Client: The target is a PAS domain-containing protein from Nisaea. What chemical problem does its site pose?

Consultant: It mixes prolines, leucines and valines with charged side chains, so a binder must cover greasy surface without stranding charges away from water. Every structure and binding outcome here comes from a prediction model, not a measurement.

Client: The target sequence is: MKISSASLDGPDDPRKALTSDIHLRGFDYWRSIAGSASLPLREAFEPADVPDLLPHLILLEVTENPIDFRYRVIGGVVRQHLLGNYTGRWISSIPHQAAPSTIHSNLAKAVRNRSPLLSDTPYIGPQKDFLKSDELILPLMEADERVSRLLVLLDFVRRPLEERFSGR

The starting minibinder is: MSKRELEIKLYDAEVLEAMVKDKVSPKTIPFLKEMKEVVKEARKDEDNSEEQKKLIKKILKLIEKVIKLAKKKLQ

This is the structural model for those sequences.
Amino acid sequence: MKISSASLDGPDDPRKALTSDIHLRGFDYWRSIAGSASLPLREAFEPADVPDLLPHLILLEVTENPIDFRYRVIGGVVRQHLLGNYTGRWISSIPHQAAPSTIHSNLAKAVRNRSPLLSDTPYIGPQKDFLKSDELILPLMEADERVSRLLVLLDFVRRPLEERFSGR
Amino acid sequence: MSKRELEIKLYDAEVLEAMVKDKVSPKTIPFLKEMKEVVKEARKDEDNSEEQKKLIKKILKLIEKVIKLAKKKLQ
Repeated sequence: MKISSASLDGPDDPRKALTSDIHLRGFDYWRSIAGSASLPLREAFEPADVPDLLPHLILLEVTENPIDFRYRVIGGVVRQHLLGNYTGRWISSIPHQAAPSTIHSNLAKAVRNRSPLLSDTPYIGPQKDFLKSDELILPLMEADERVSRLLVLLDFVRRPLEERFSGR
Repeated sequence: MSKRELEIKLYDAEVLEAMVKDKVSPKTIPFLKEMKEVVKEARKDEDNSEEQKKLIKKILKLIEKVIKLAKKKLQ
């Protein structure tokens, strides 16, 4: 199992690291609602402005001391790729996602660094034609600058046609 | 529209219902109406299976419910 992640807090333009159309459109929207601020306000996020992204997103509530994450929104495409409806559940209550896990670590890192994080993870959902998910994690803040939400944009990557028929 | 695509529409409508229960914006009702029209167009396909027809009916009923809720909250 190969897992990679990259915080996009360096001197290079974070957009240059993105290759997914979902990620590019989501990042551009996220950047636009921030304006000149360091992060967008949670209240500036408007799903009706990005109807094509709604199916591909998760919105997580962030709490601290200890850090935890709660599923607030799961778009329709994402929901079909999960093993169940996690809406309303805390990540600490989900055995494969609770700390210690790559999922929890990446989410915590995005909060701590106050910056986008790009990762991929092996596919563990119900649809056999898929290889991995590519995730872009985008922080949103409150007026007091506390990161209160993570907007996660998922791009599910299909297995190449040869691999889907080979079974090996 | 496939069964999978209809299930996605149903889930997205459920997300919008949850959002409307919390907060509405001036863009909420137009967005719901657009989704409704897409599903109504899918309903016209004579090749829809019985499962697809049931999903379409469920989605349209939910969208209409959410529109009514949004209108009530905006008045």

How do they meet?

Consultant: The binder's first helix lies across target Leu54, Pro55, Val73, Gly76 and Val77. The following loop and second helix reach target Glu46, Ala48 and Asp49. Each variant makes substitutions in the working design, the best binder so far, and is compared with it.

Client: Is binding lost with p.Asp12Thr?

Consultant: No, a large gain is predicted, and this becomes the working design. In helix 1, Asp12 lies against target Leu54 and Pro55 and hydrogen-bonds to the Gly76 backbone; threonine only grazes the area. The binder shifts, giving up hydrogen bonds to target Gln80 while its Tyr11 gains target Pro55 and Val77. Removing a charge from nonpolar surroundings probably helps.

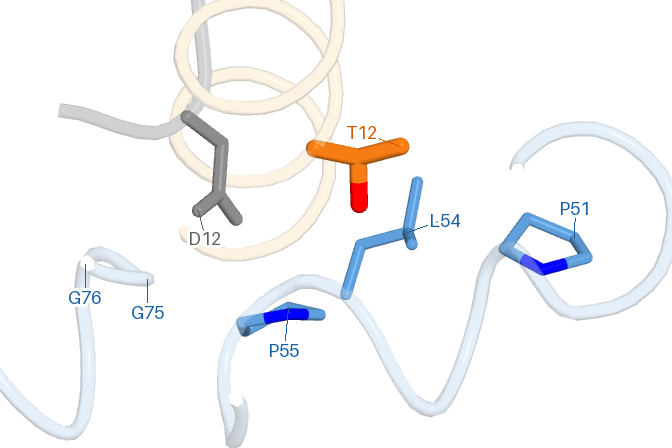
Substitution p.Asp12Thr near target Pro51, Leu54, Pro55 and Gly76, with the old side chain gray, the new one orange and target residues blue. These views use one predicted model apiece and draw its polar contacts as dashes; only those that persist from model to model count as bonds in the text.

Client: Which direction does binding move with p.Ala18Gln?

Consultant: Nowhere; the prediction stays flat. Both residues touch target Val73 from helix 1, and glutamine adds a hydrogen bond to the Ile74 backbone. That bond may merely replace one with water. Ala18 stays.

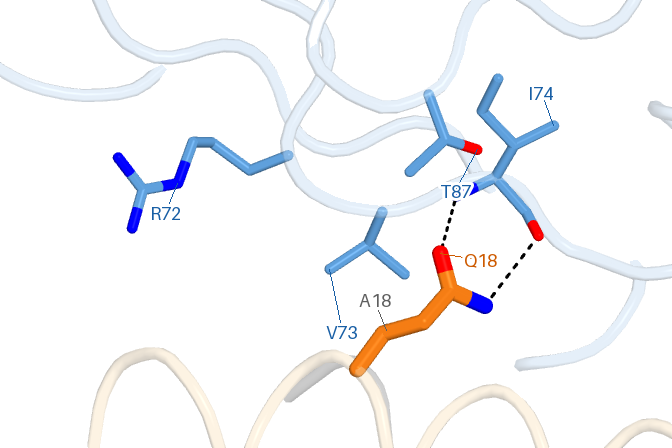
Substitution p.Ala18Gln beside target Val73 and Ile74.

Client: Indicate whether p.Asp22Glu raises, lowers, or preserves binding.

Consultant: It preserves predicted binding. Asp22, ending helix 1, forms salt bridges with target Arg42, Arg72 and Arg149. The longer glutamate loses Arg42 but leans on Leu59 and Arg72, apparently an even trade, and is not adopted.

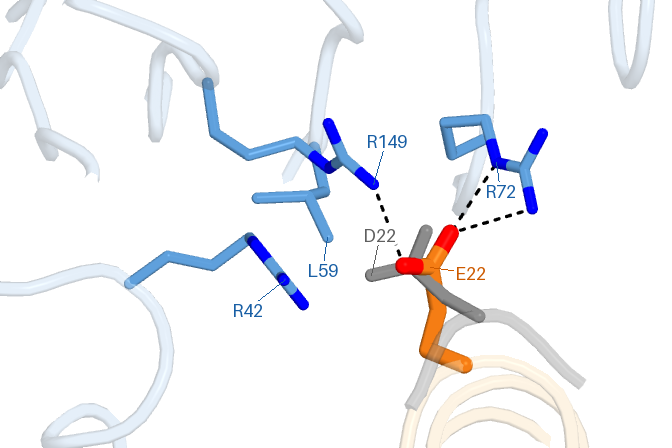
Substitution p.Asp22Glu among target Arg42, Leu59, Arg72 and Arg149.

Client: Is binding lost with p.Ile8Arg/p.Leu16His?

Consultant: Yes, predicted binding declines sharply, so the pair is dropped. Ile8 brushes target Pro55 and Val77, whereas arginine finds no lasting partner. Leu16 rests on target Leu54, which histidine leaves for Pro47 and Ala48. Making this face of helix 1 more polar is the likely cost, though neither substitution is isolated.

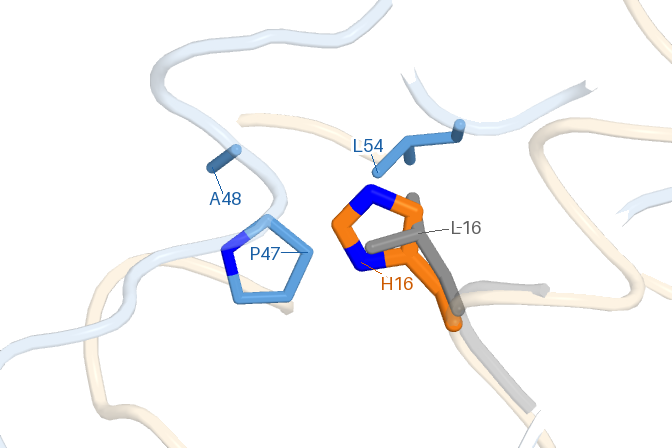
Substitution p.Leu16His near target Pro47, Ala48 and Leu54.

Client: Which direction does binding move with p.Glu17Lys/p.Asp22Glu/p.Lys23Tyr/p.Phe31Tyr?

Consultant: It stays level in the model, and none is kept. Position 17 makes no lasting contact, and Glu22 behaves as before. In the loop, Tyr23 trades lysine's contact with target Glu43 for a hydrogen bond to the Phe45 backbone. Either ring at 31 meets target Ala48 and Pro51. Binder Glu14 loses its salt bridge to target Arg79, so gains and losses may cancel.

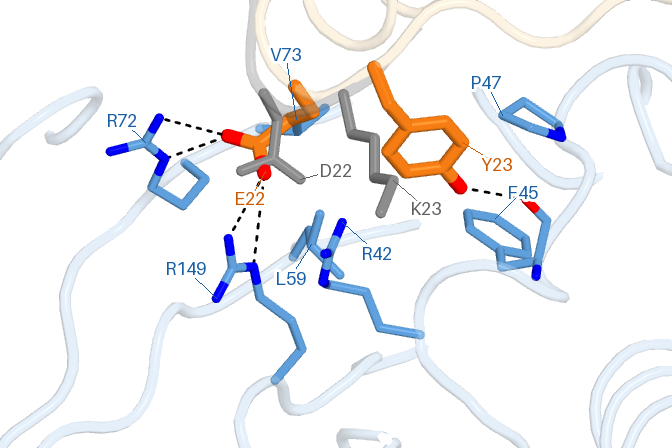
Substitutions p.Asp22Glu/p.Lys23Tyr near target Arg42, Phe45, Arg72 and Arg149.

Client: Does p.Ile8Met/p.Ala70Thr raise, lower, or preserve binding?

Consultant: It raises predicted binding, and both enter the working design. Flexible Met8 settles against target Pro55 and Val77, which isoleucine only skims, and binder Thr12 gains a hydrogen bond to the target's Pro51 backbone. Position 70, in helix 3, has no steady contact either way, making methionine the likelier cause, though this is unproven.

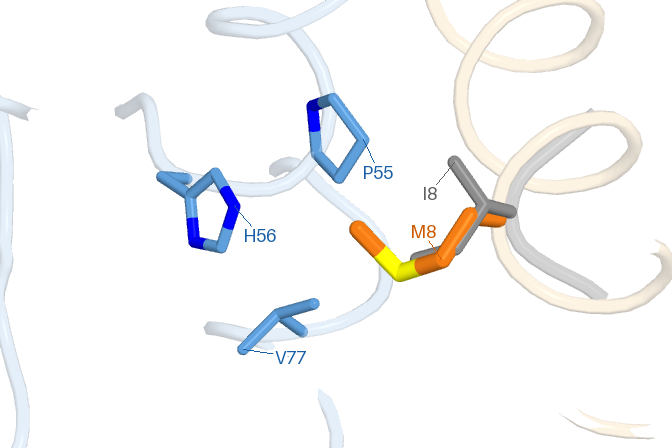
Substitution p.Ile8Met beside target Pro55, His56 and Val77.

Client: Is binding lost with p.Arg4Lys?

Consultant: No, the model preserves it. Arg4, early in helix 1, scarcely reaches target Val77, and lysine holds no contact, so there seems little to lose. Arg4 remains.

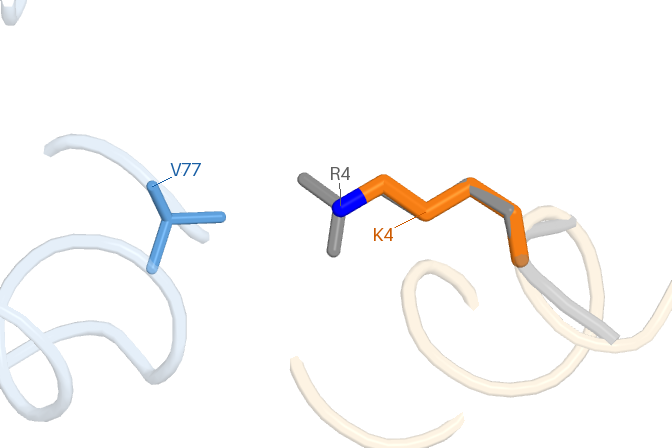
Substitution p.Arg4Lys near target Val77.

Client: Which way does binding move with p.Asp22Gln/p.Lys27Ile?

Consultant: Steeply downward in the prediction, and both are discarded. Neutral Gln22 forfeits the salt bridges to target Arg72 and Arg149. In helix 2, Ile27 still touches target Glu46 but cannot pair with Asp49 as lysine does. Lost charge pairing is the natural explanation, although the blame cannot be divided.

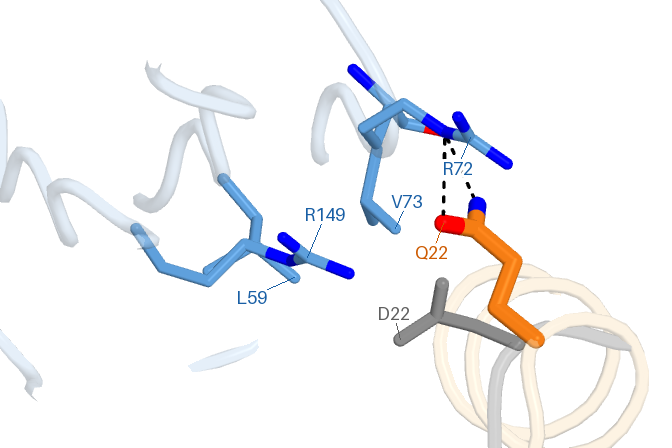
Substitution p.Asp22Gln near target Arg72, Val73 and Arg149.

Client: Indicate whether p.Val15Ala/p.Ala18Gln/p.Lys23Phe/p.Phe31Tyr raises, lowers, or preserves binding.

Consultant: It raises computed binding, and the whole set is carried forward. Phe23 gives up lysine's contacts with target Glu43 and nestles among Arg42, Phe45, Pro47, Leu59 and Leu140. Ala15 keeps target Leu54 but releases Val73, Gln18 again bonds to the Ile74 backbone, and position 31 stays on Pro51. Binder Met19 also gains target Leu54 and Leu57. Burying the Phe23 ring in a largely nonpolar pocket plausibly contributes most, but no variant isolates it.

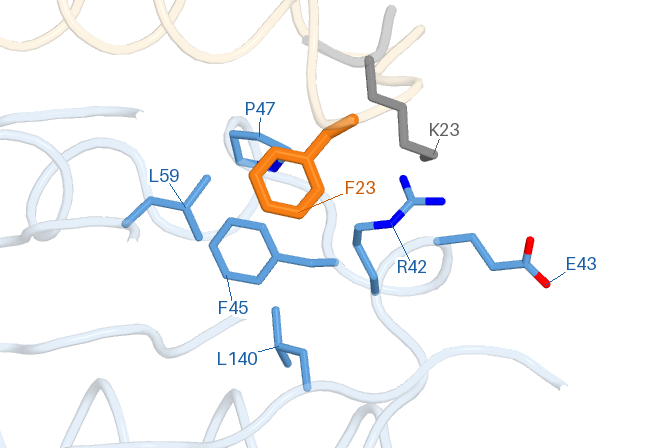
Substitution p.Lys23Phe among target Arg42, Phe45, Pro47, Leu59 and Leu140.

Client: Is binding lost with p.Met8Phe?

Consultant: No, it is predicted to hold. The ring keeps target Pro55 and exchanges Val77 for Asp52, while binder Thr12 loses its bond to the target's Pro51 backbone. This spot seems to accept either large nonpolar side chain. Met8 stays.

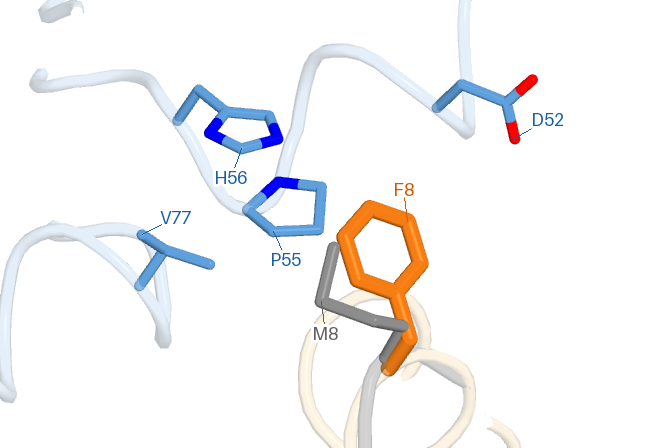
Substitution p.Met8Phe near target Asp52, Pro55 and Val77.

Client: Which direction does binding move with p.Asp22Glu in this working design?

Consultant: Nowhere, according to the model. Either acid pairs with target Arg72 and Arg149, touches Leu59 and hydrogen-bonds to Arg42 through backbone, though binder Phe23 slips off target Leu140. Charge appears to matter more than length, and Asp22 is retained.

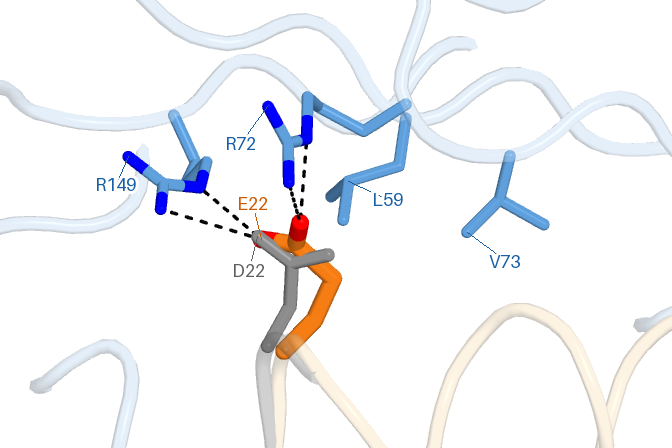
Substitution p.Asp22Glu beside target Leu59, Arg72 and Arg149.

Client: Does p.Tyr11Val/p.Thr12Leu/p.Pro26Leu/p.Lys27Asn raise, lower, or preserve binding?

Consultant: It lowers predicted binding greatly and is rejected. The model cannot place this binder reliably, so its new contacts are unknown. The substitutions remove the Tyr11 ring from target Pro55, Gly76 and Val77, the Thr12 hydroxyl beside Pro51, and the Lys27 charge facing Asp49. Pro26 only grazes target Glu46 but may help shape the start of helix 2. Any of these losses could matter.

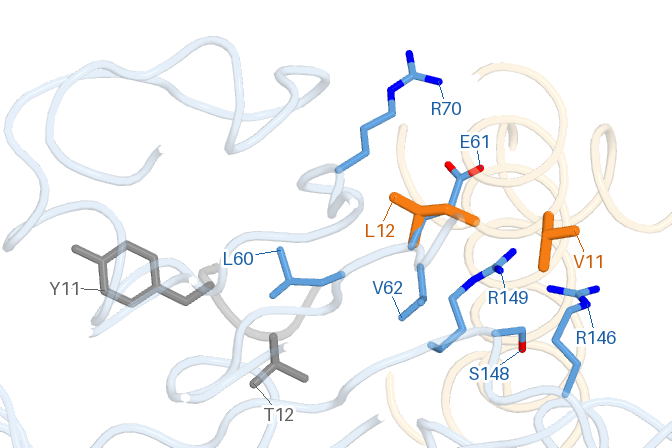
Substitutions p.Tyr11Val/p.Thr12Leu, with the variant laid onto the earlier design's pose and target Leu60, Glu61, Val62 and Arg149 among the residues drawn.

Client: Is binding lost with p.Tyr11Phe?

Consultant: No, it is preserved in the prediction. Phenylalanine covers the same target Pro55, Gly76 and Val77 and adds Gln80, suggesting that the ring does the work and the hydroxyl is dispensable. Tyr11 remains.

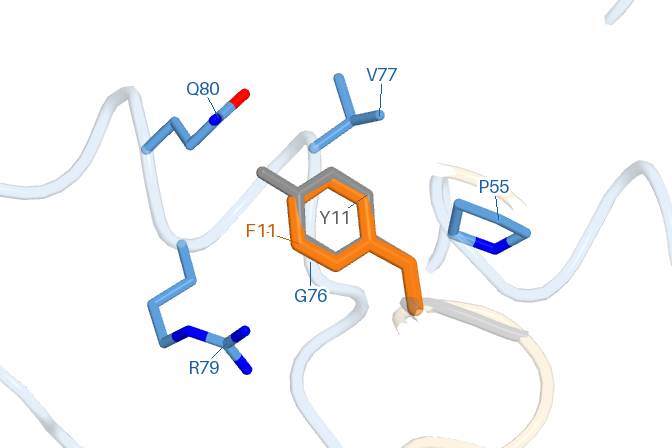
Substitution p.Tyr11Phe against target Pro55, Gly76, Val77 and Gln80.

Client: Which direction does binding move with p.Thr12Val/p.Asp22Glu/p.Tyr31Phe/p.Thr70Val?

Consultant: Computed binding stays flat, so the working design stands. Val12 loses the hydrogen bond to target Pro51 but touches both Pro51 and Pro55. Glu22 keeps the salt bridges, Phe31 adds target Ala48, and position 70 remains out of contact. A small, uncharged side chain seems sufficient at 12.

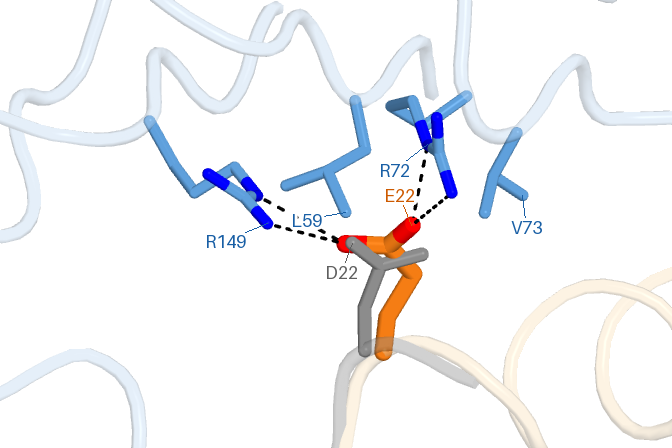
Substitution p.Asp22Glu near target Leu59, Arg72, Val73 and Arg149.

Client: Indicate whether p.Gln18Leu raises, lowers, or preserves binding.

Consultant: It preserves modelled binding. Leucine keeps target Val73 without the bond to the Ile74 backbone, another sign that this bond is worth little. Gln18 stays.

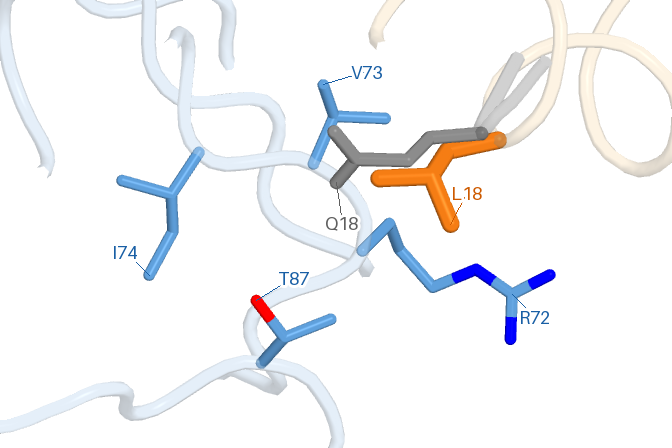
Substitution p.Gln18Leu beside target Val73 and Ile74.

Client: Is binding lost with p.Gln18Gly/p.Lys21Leu/p.Phe23Trp/p.Pro26Val?

Consultant: Yes, a large decline is predicted, and none is adopted. Trp23 leaves phenylalanine's pocket for target Glu43, perhaps because it is too bulky. Gly18 nearly loses target Val73 and may loosen the helix. Leu21 drops a faint contact with target Arg72, Val26 meets Arg42, and binder Met19 leaves target Leu54 and Leu57. The vacated pocket is a strong suspect, but not the only one.

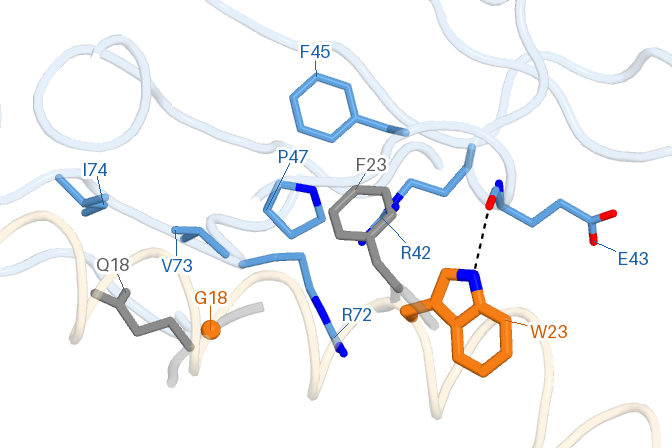
Substitutions p.Gln18Gly/p.Phe23Trp near target Glu43, Phe45, Pro47 and Val73.

Client: Which way does binding move with p.Lys44Ala?

Consultant: Nowhere, in the model. Neither side chain at this helix 2 position engages the target, which presumably explains the indifference. Lys44 is kept.

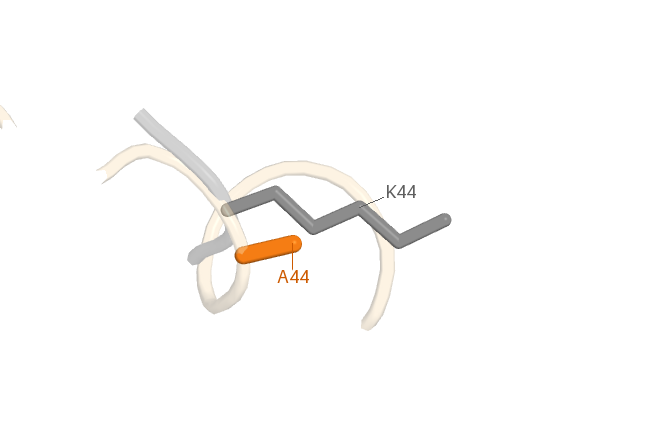
Substitution p.Lys44Ala, with no target residue close enough to draw.

Client: Does p.Lys21Asp raise, lower, or preserve binding?

Consultant: It preserves predicted binding and is not taken up. An acid near target Arg72 might seem attractive, but aspartate, like lysine, only brushes it from helix 1 and forms no salt bridge.

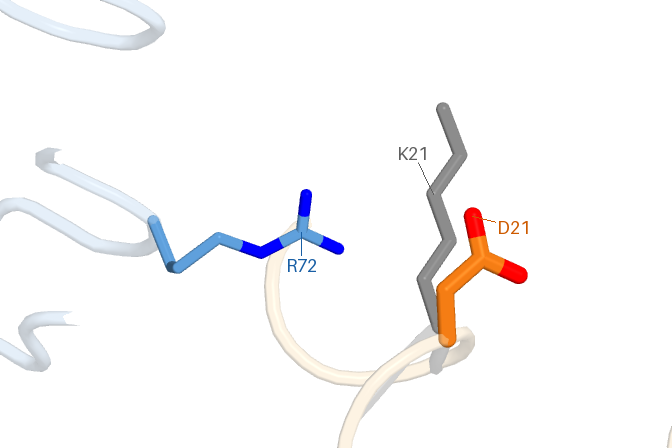
Substitution p.Lys21Asp near target Arg72.

Client: Which design is best overall?

Consultant: The one carrying p.Ile8Met/p.Asp12Thr/p.Val15Ala/p.Ala18Gln/p.Lys23Phe/p.Phe31Tyr/p.Ala70Thr. Its interface is modelled with confidence, and it is predicted to bind far better than the start.

Its sequence is: MSKRELEMKLYTAEALEQMVKDFVSPKTIPYLKEMKEVVKEARKDEDNSEEQKKLIKKILKLIEKVIKLTKKKLQ

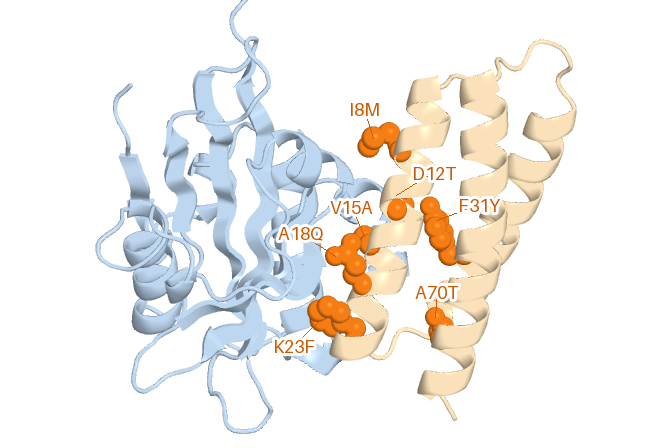
The whole final complex, with the target pale blue, the binder pale orange and side chains that differ from the start as orange spheres.

Client: What does this target want from a binder?

Consultant: The predictions favor a largely nonpolar face on helix 1. That means methionine or phenylalanine at 8 and an aromatic ring at 11 over target Pro55, a small neutral residue at 12 beside Pro51, and Ala15, Leu16 and Met19 around Leu54. In the loop, they favor phenylalanine at 23 for the pocket by target Phe45, Pro47 and Leu59.

They also favor matched charges: either acid at 22 for target Arg72 and Arg149, and lysine at 27 for Asp49. Binder positions 4, 21 and 44 tolerate the changes tried, 18 accepts alanine, glutamine or leucine, and 31 takes phenylalanine or tyrosine.

The clearest thing to avoid is aspartate at 12. On evidence from combined substitutions only, the predictions also disfavor polar residues at 8 and 16, removing the charges at 22 and 27 or the ring at 11, glycine at 18, and tryptophan at 23.